# Designing an antibody Fv against a SleB domain-containing cell wall hydrolase

The target is a cell wall hydrolase SleB domain-containing protein from Azospirillum sp. 51_20.

Target sequence: MTDRDIEIMAKTIYGEARGEGEEGMEAVACVIMNRYNARKWFTGYREEYGVKIPGIAETCLKPRQFSCWNRKDPNFGLLQKVDGQDPVFAFCLNLAARAVAGRLEDFTNNATFYHTRAIRPKWAAHKSPCYEAGNHLFYNDID

Starting Fv, numbered sequentially along each chain: VH: EVQLVESGGGLVKPGGSLRLSCAASGYVSSFARIHWVRQAPGKGLEWIGYIRLKLDLTHYNEKFKTRFTISVDKAKNSAYLQMNSLRAEDTAVYYCTRFVGRLEPKEYWGQGTLVTVSS VL: DIQMTQSPSSLSASVGDRVTITCRASEDVLILLAWYQQKPGKVPKLLIYDSKKLQTGVPSRFSGTGSGTDYTLTISSLQPEDVATYFCQQSTSFSDTFGQGTKLEIK

Modelled complex:
Amino acid sequence: MTDRDIEIMAKTIYGEARGEGEEGMEAVACVIMNRYNARKWFTGYREEYGVKIPGIAETCLKPRQFSCWNRKDPNFGLLQKVDGQDPVFAFCLNLAARAVAGRLEDFTNNATFYHTRAIRPKWAAHKSPCYEAGNHLFYNDID
Amino acid sequence: EVQLVESGGGLVKPGGSLRLSCAASGYVSSFARIHWVRQAPGKGLEWIGYIRLKLDLTHYNEKFKTRFTISVDKAKNSAYLQMNSLRAEDTAVYYCTRFVGRLEPKEYWGQGTLVTVSS
Amino acid sequence: DIQMTQSPSSLSASVGDRVTITCRASEDVLILLAWYQQKPGKVPKLLIYDSKKLQTGVPSRFSGTGSGTDYTLTISSLQPEDVATYFCQQSTSFSDTFGQGTKLEIK
Repeated sequence: MTDRDIEIMAKTIYGEARGEGEEGMEAVACVIMNRYNARKWFTGYREEYGVKIPGIAETCLKPRQFSCWNRKDPNFGLLQKVDGQDPVFAFCLNLAARAVAGRLEDFTNNATFYHTRAIRPKWAAHKSPCYEAGNHLFYNDID
Repeated sequence: EVQLVESGGGLVKPGGSLRLSCAASGYVSSFARIHWVRQAPGKGLEWIGYIRLKLDLTHYNEKFKTRFTISVDKAKNSAYLQMNSLRAEDTAVYYCTRFVGRLEPKEYWGQGTLVTVSS
Repeated sequence: DIQMTQSPSSLSASVGDRVTITCRASEDVLILLAWYQQKPGKVPKLLIYDSKKLQTGVPSRFSGTGSGTDYTLTISSLQPEDVATYFCQQSTSFSDTFGQGTKLEIK
């Protein structure tokens, strides 16, 4: 469980933000943890002994939430190959380990959504970003 | 090249206050944490706290939280340590330092500024 | 806060000796453990980060190992210029903490 959470979260950060520097990758890690902790529709759950348990890996893998897990996404194949010899992925692994251990400082003002500056999703049309890093704008007020 | 320069040290009486400055020159990522660390004569390093320049987000060693305040002036690219209710055991060299992230692990230390608390 | 305990607090060794300094954390520091060297009158200098990674410009006689709560700095063949105080530092939480230091002298 804990090892799976670390692996899946690290791959999610890598697929979503590997080119965004430490700040961009840490910001995506914050979004994952904020979604996990929010207990809302974007939180993922697993079942253990008949009980629904919120999960970090399940939050990352929730359909349509992180595009790097879509089979058609250019990053999907990369996630199948990457390992700890890649220094950026090694950073993502340690970042995920810190997050799973409860040691990730949120600096995004509780962001739960983001998009690249190159697009304007409908959900962002009347909202102001709460944080920005690299090529991403972050939001904490999306339902 | 990043350089950090501390200033504002000096002699102060017990119960007094002093404000230290840490001026940064060169490129400093607004994401980076600026730390304050002190070293009493002949003693080890003691972490005081940090501030994130972009967010004015601070975290403190609990030992200092009630007497010391860290702040930033983004326009001057400077961090400050406000020290109140000073005691003899606060006599130390005070450093500001920046730990650059783990992908590019460069450290930057100032030369330190001496604070002496004596009656 | 995570407490860092170094041992020994001081040691004296001969040129060419293998020197080992240990650092124990009160909780798992997830390999986010650094070693610093401080020579008299100088500011601290980073030697090792992430438990075992050698900082640029640091001689290869310095090495680090460890995981979890127990970490070790090794100098494989002590040189006269290695006289210094050595500190470990963890950076895995909202606070950074240093060990108490190990003063290394030459016999």

All structures and binding effects here are computed, not measured.

## Heavy-chain Leu103→Ile and light-chain Ser93→Ala

This mutant is predicted to bind far worse than the starting design, which stays the current lead. Ile103 still packs against target Glu22 and Phe91 but loses leucine's backbone hydrogen bond to Glu22. Ala93 leans more on target Arg103, while light-chain Leu30 loses its backbone bond to target Asn94. Isoleucine branches close to the backbone and may disturb CDR-H3, though either change could be responsible.

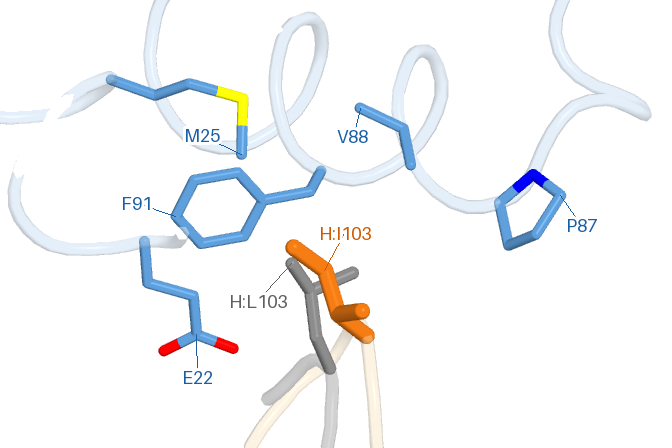
Heavy-chain Leu103→Ile near target Glu22, Met25 and Phe91, with the old side chain gray, the new one orange and target residues blue. Each close-up shows one of several predicted models, with close polar atoms joined by dashes; the discussion ignores those that don't recur across predictions.

## Heavy-chain Ser30→Ile and Arg102→Pro

For predicted binding, this pair is strongly detrimental. Ser30 has no stable contact to lose, whereas Arg102 packs against target Phe91 and Asn94 and hydrogen-bonds to Glu22 and Asn94. The mutant cannot be placed reliably on the target, so there are no new contacts to tell the two changes apart.

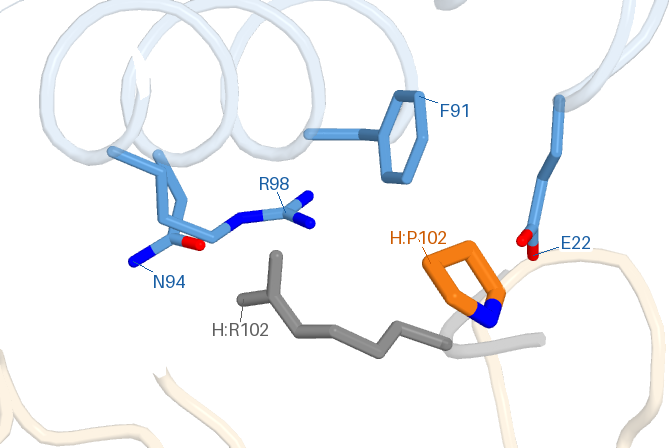
Heavy-chain Arg102→Pro, overlaid on the earlier pose, with target Glu22, Phe91, Asn94 and Arg98.

## Heavy-chain Arg33→Tyr and Leu55→Trp, light-chain Leu30→Trp

In this mutant, the Fv's modelled hold is much weaker. In the current lead, Arg33 forms a salt bridge with target Glu105, Leu55 rests on target Phe107 and Tyr131, and Leu30 meets target Asn94 and Arg98. No dependable binding mode emerges afterward. Removing a charge while adding three bulky rings may be more than the interface can accommodate.

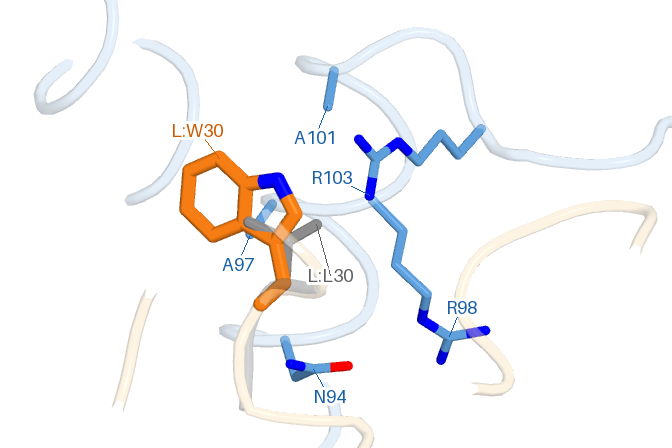
Light-chain Leu30→Trp, overlaid on the earlier pose, with target Asn94, Ala97 and Arg98.

## Heavy-chain Arg52→Tyr and light-chain Asp28→Thr

Predicted affinity falls far below the current lead's. Arg52 pairs with target Glu105 and packs against Phe107, and the Asp28 backbone hydrogen-bonds to target Arg103. Tyrosine cannot form that salt bridge, and threonine removes a negative charge near a target arginine. Both could hurt, but the mutant's position is too uncertain to say.

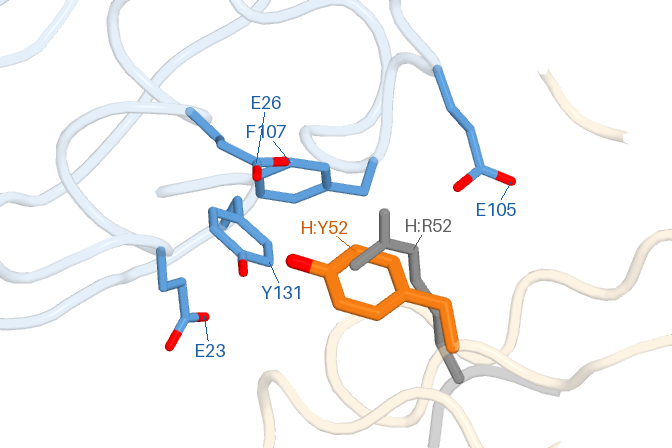
Heavy-chain Arg52→Tyr, overlaid on the earlier pose, with target Glu26, Glu105 and Phe107.

## Heavy-chain Arg102→Pro and light-chain Thr92→Leu

This mutant is expected to bind about as well as the current lead, and it is not carried forward. Pro102 keeps the packing on target Phe91 and Asn94, giving up arginine's hydrogen bonds but also its likely repulsion from target Arg98. Leu92 trades a hydrogen bond to target Arg103 for packing on Arg98 and Ala101. Heavy-chain Arg33 and Arg52 both lose target Glu105, so gains and losses may cancel. Proline can evidently fit here, which casts suspicion on its earlier partner, Ser30→Ile.

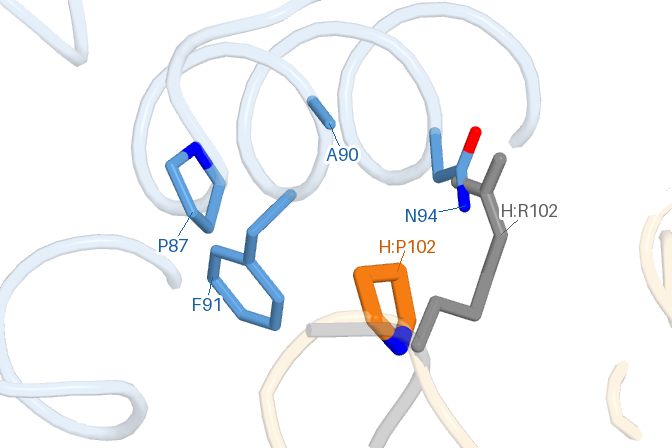
Heavy-chain Arg102→Pro, with the old binder overlaid on the new pose, near target Ala90, Phe91 and Asn94.

## Heavy-chain Leu57→Arg and Gly101→Ser, light-chain Thr92→Leu

Together, these changes are predicted to be detrimental. Where Leu57 only packs against target Glu105 and Phe107, Arg57 forms a salt bridge with Glu105 and a hydrogen bond to the Asp106 backbone, but leaves Phe107. Ser101 loses glycine's faint touch on target Glu22, and Leu92 again swaps its hydrogen bond for packing. Meanwhile, heavy-chain Arg33 loses target Glu105 and heavy-chain Arg102 loses its backbone bond to Glu22. The new salt bridge may simply replace an old one.

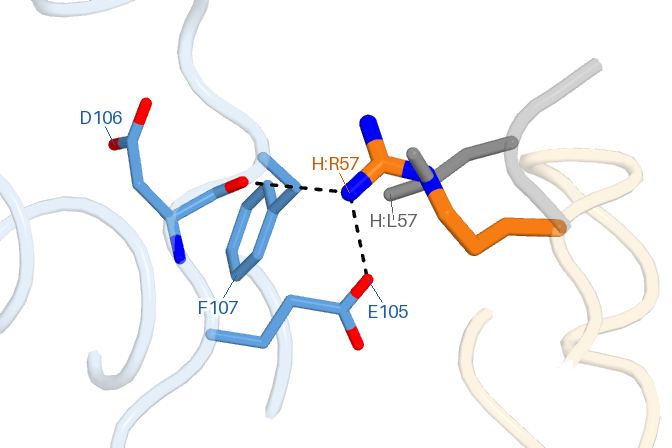
Heavy-chain Leu57→Arg with target Glu105, Asp106 and Phe107.

## Heavy-chain Leu57→Arg, Gly101→Ser and Arg102→Pro

The computed hold on the target is stronger, and this mutant becomes the current lead. Arg57 makes the same bonds to target Glu105 and Asp106, this time keeping leucine's contact with Phe107. Ser101 has no lasting contact. Pro102 sits on target Ala90 and Phe91, a nonpolar patch that suits its ring, and removes this position's positive charge near Arg98. The interface also rearranges: heavy-chain Arg52 leaves target Glu105 for Glu22 and Glu26, and heavy-chain Arg33 leaves Glu105 and ends up near Arg98.

All these changes have appeared in mutants that did not improve, so the benefit probably depends on the combination.

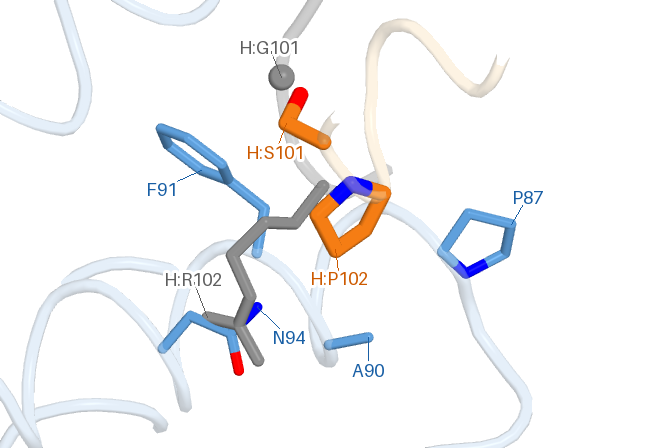
Heavy-chain Arg102→Pro and Gly101→Ser, with the old binder overlaid on the new pose, near target Pro87, Ala90, Phe91 and Asn94.

## Heavy-chain Arg52→Lys, light-chain Leu32→Arg and Asp50→Tyr

Expected affinity drops sharply from the current lead's. There, Arg52 bridges target Glu22 and Glu26, Leu32 packs against target Asn94 and Arg98, and Asp50 hydrogen-bonds to Asn94. The mutant has no convincing placement, so any explanation is tentative. Lysine lacks arginine's broad head for engaging two carboxylates, Arg32 would bring positive charge toward target Arg98, and Tyr50 adds bulk.

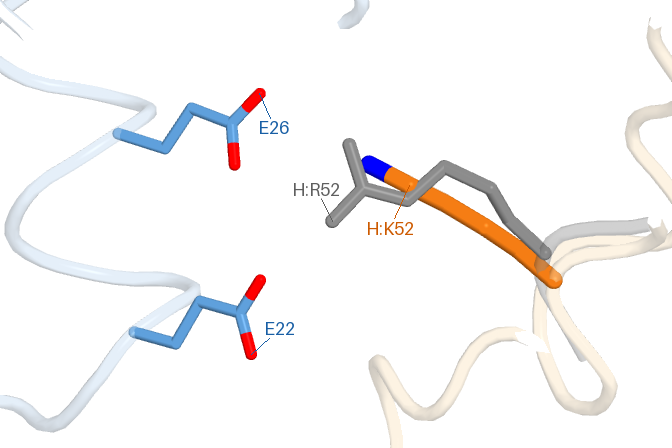
Heavy-chain Arg52→Lys, overlaid on the earlier pose, with target Glu22 and Glu26.

## Heavy-chain Arg52→Trp and light-chain Ser93→Asp

This mutant is predicted to be a worse binder than the current lead. Trp52 packs against target Phe107 but gives up the salt bridges to Glu22 and Glu26. Position 93, previously against target Arg103, now pairs with Arg98 and bonds to the Glu105 backbone, but also brings its negative charge near Glu26. Every replacement of Arg52 so far comes in a losing mutant, suggesting that arginine suits this acidic surface, although none is tested alone.

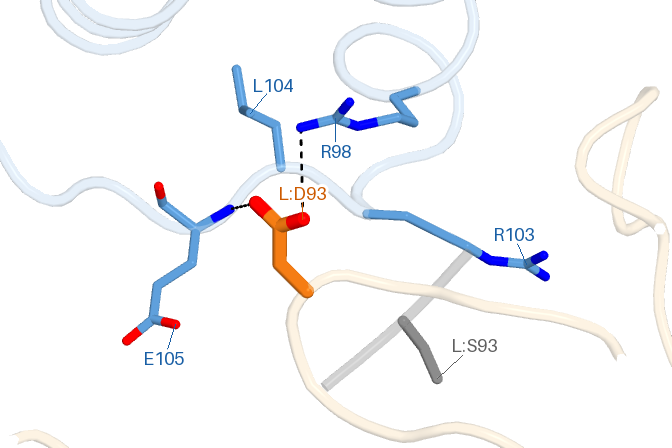
Light-chain Ser93→Asp, with the old binder overlaid on the new pose, near target Arg98, Arg103 and Glu105.

## Light-chain Leu32→Ile and Ser93→Thr

For modelled binding, this pair is roughly neutral, and the current lead stays. Like the residues they replace, Ile32 packs against target Asn94 and Arg98, and Thr93 against Arg103. Heavy-chain Arg57 loses its bond to the target Asp106 backbone at little apparent cost. Both sites seem to tolerate conservative swaps.

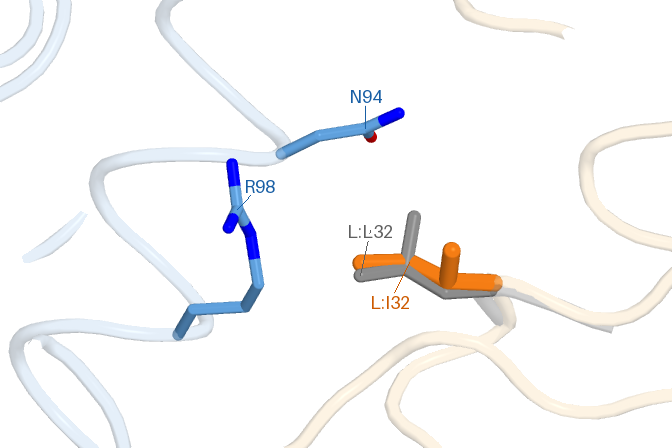
Light-chain Leu32→Ile with target Asn94 and Arg98.

## Heavy-chain Phe31→Asp and Pro102→Ser, light-chain Leu30→Ile

Here the Fv's predicted grip is weaker. Phe31 covers target Glu22, Glu23 and Phe107, while Asp31 only grazes the two glutamates, which probably repel it. Ser102 keeps proline's packing and adds a hydrogen bond to target Asn94. Ile30 retains target Ala97 and Arg98 but loses Ala101 and Arg103. The lost packing plausibly outweighs the new bond.

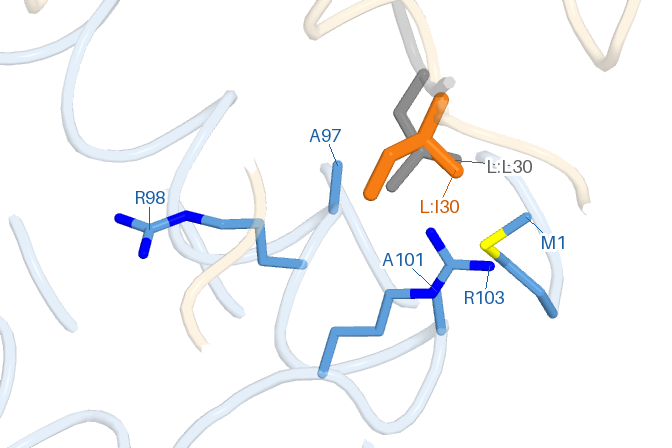
Light-chain Leu30→Ile with target Ala97, Arg98, Ala101 and Arg103.

## Light-chain Thr92→Leu and Asp96→Tyr

Predicted affinity improves, making this mutant the current lead. Leu92 exchanges threonine's hydrogen bond to target Arg103 for packing on Ala101 and Arg98, whose long aliphatic stem can suit a nonpolar neighbor. Asp96 has no regular contact, and Tyr96 only brushes Arg98. Elsewhere, the light-chain Ser91 backbone bonds to target Arg98, heavy-chain Pro102 reaches Asn94, and heavy-chain Arg33 is no longer close to Arg98. Light-chain Asp28 and Leu30 lose their respective contacts with target Arg103 and Arg98.

Leu92 brings no net gain in its earlier mutants, so it may need this background or the tyrosine.

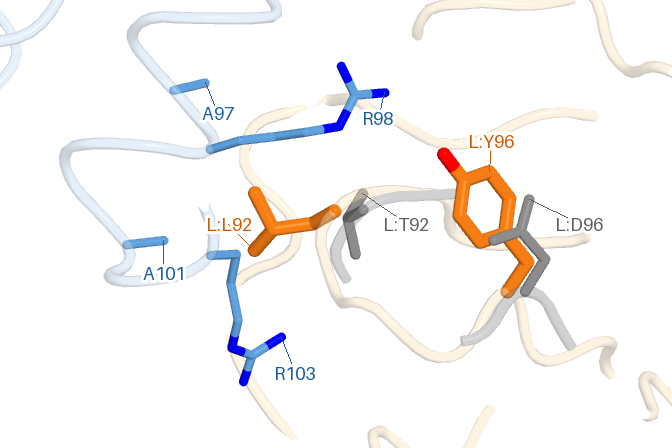
Light-chain Thr92→Leu and Asp96→Tyr with target Ala97, Arg98, Ala101 and Arg103.

## Heavy-chain Ala32→Tyr and light-chain Ser93→Ala

This mutant is expected to bind less well than the current lead. Neither Ala32 nor Tyr32 keeps contact with the target, and Ala93 packs against target Arg103 as serine does. The direct contacts don't explain the loss. The effect may be indirect, since heavy-chain Arg52 loses target Glu22 and heavy-chain Arg33 is again near target Arg98.

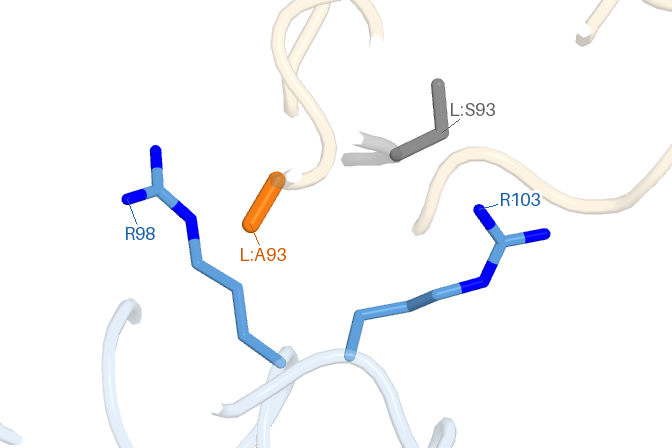
Light-chain Ser93→Ala, with the old binder overlaid on the new pose, near target Arg98 and Arg103.

## Heavy-chain Arg33→Asp and light-chain Leu30→Val

For computed binding, this pair is detrimental. Arg33 only skims target Glu26, and Asp33 makes no consistent contact. The shorter Val30 keeps target Ala97 but no longer reaches Ile6. Heavy-chain Arg52 again loses target Glu22, perhaps because an added acid unsettles the nearby charge network.

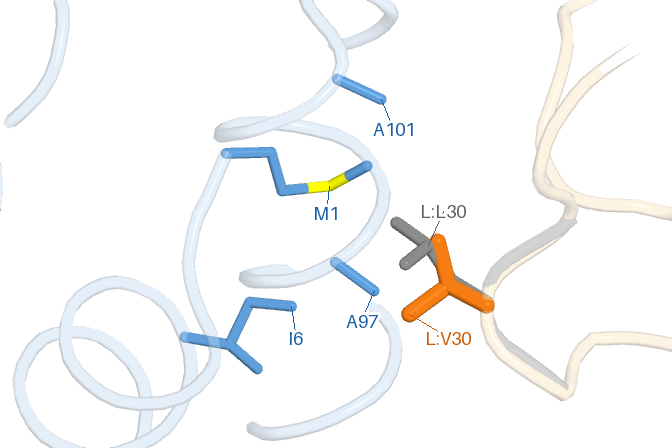
Light-chain Leu30→Val with target Ile6, Ala97 and Ala101.

## The final design

The best design carries heavy-chain Leu57→Arg, Gly101→Ser and Arg102→Pro with light-chain Thr92→Leu and Asp96→Tyr. It is predicted to bind far better than the starting Fv, with a confidently modelled interface.

Final sequence: VH: EVQLVESGGGLVKPGGSLRLSCAASGYVSSFARIHWVRQAPGKGLEWIGYIRLKLDRTHYNEKFKTRFTISVDKAKNSAYLQMNSLRAEDTAVYYCTRFVSPLEPKEYWGQGTLVTVSS VL: DIQMTQSPSSLSASVGDRVTITCRASEDVLILLAWYQQKPGKVPKLLIYDSKKLQTGVPSRFSGTGSGTDYTLTISSLQPEDVATYFCQQSLSFSYTFGQGTKLEIK

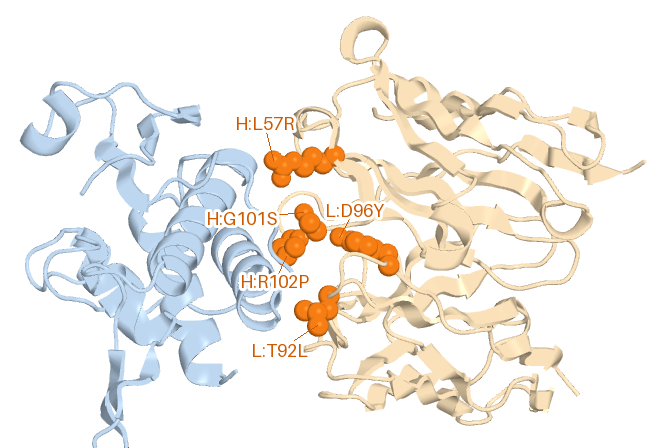
The final complex, with the target pale blue, the Fv pale orange and side chains that differ from the start as orange spheres.

## What this target wants from a binder

The predictions favor positive charge against the target's acidic helix, with heavy-chain Arg52 on Glu22 and Glu26 and heavy-chain Lys54 on Glu23. Target Phe107 takes packing from heavy-chain Phe31, Leu55 and Arg57, and the neighboring Glu105 and Asp106 accept hydrogen bonds from heavy-chain His59 and Arg57.

Around target Phe91, they favor nonpolar side chains, namely heavy-chain Pro102 and Leu103. Light-chain leucines at 30, 32 and 92 cover target Ile6, Asn94, Ala97, Arg98 and Ala101, with isoleucine tolerated at 32. Target Arg103 is met by the negative charge of light-chain Glu27, a small serine or threonine at 93, and the ring of Phe94.

The predictions lean against replacing heavy-chain Arg52, putting acids near target Glu22, Glu23 or Glu26, putting positive charge near target Arg98, and swapping light-chain Leu30 for bulkier or beta-branched residues. All of this is inferred from combined changes, and the same change can fare differently with different partners.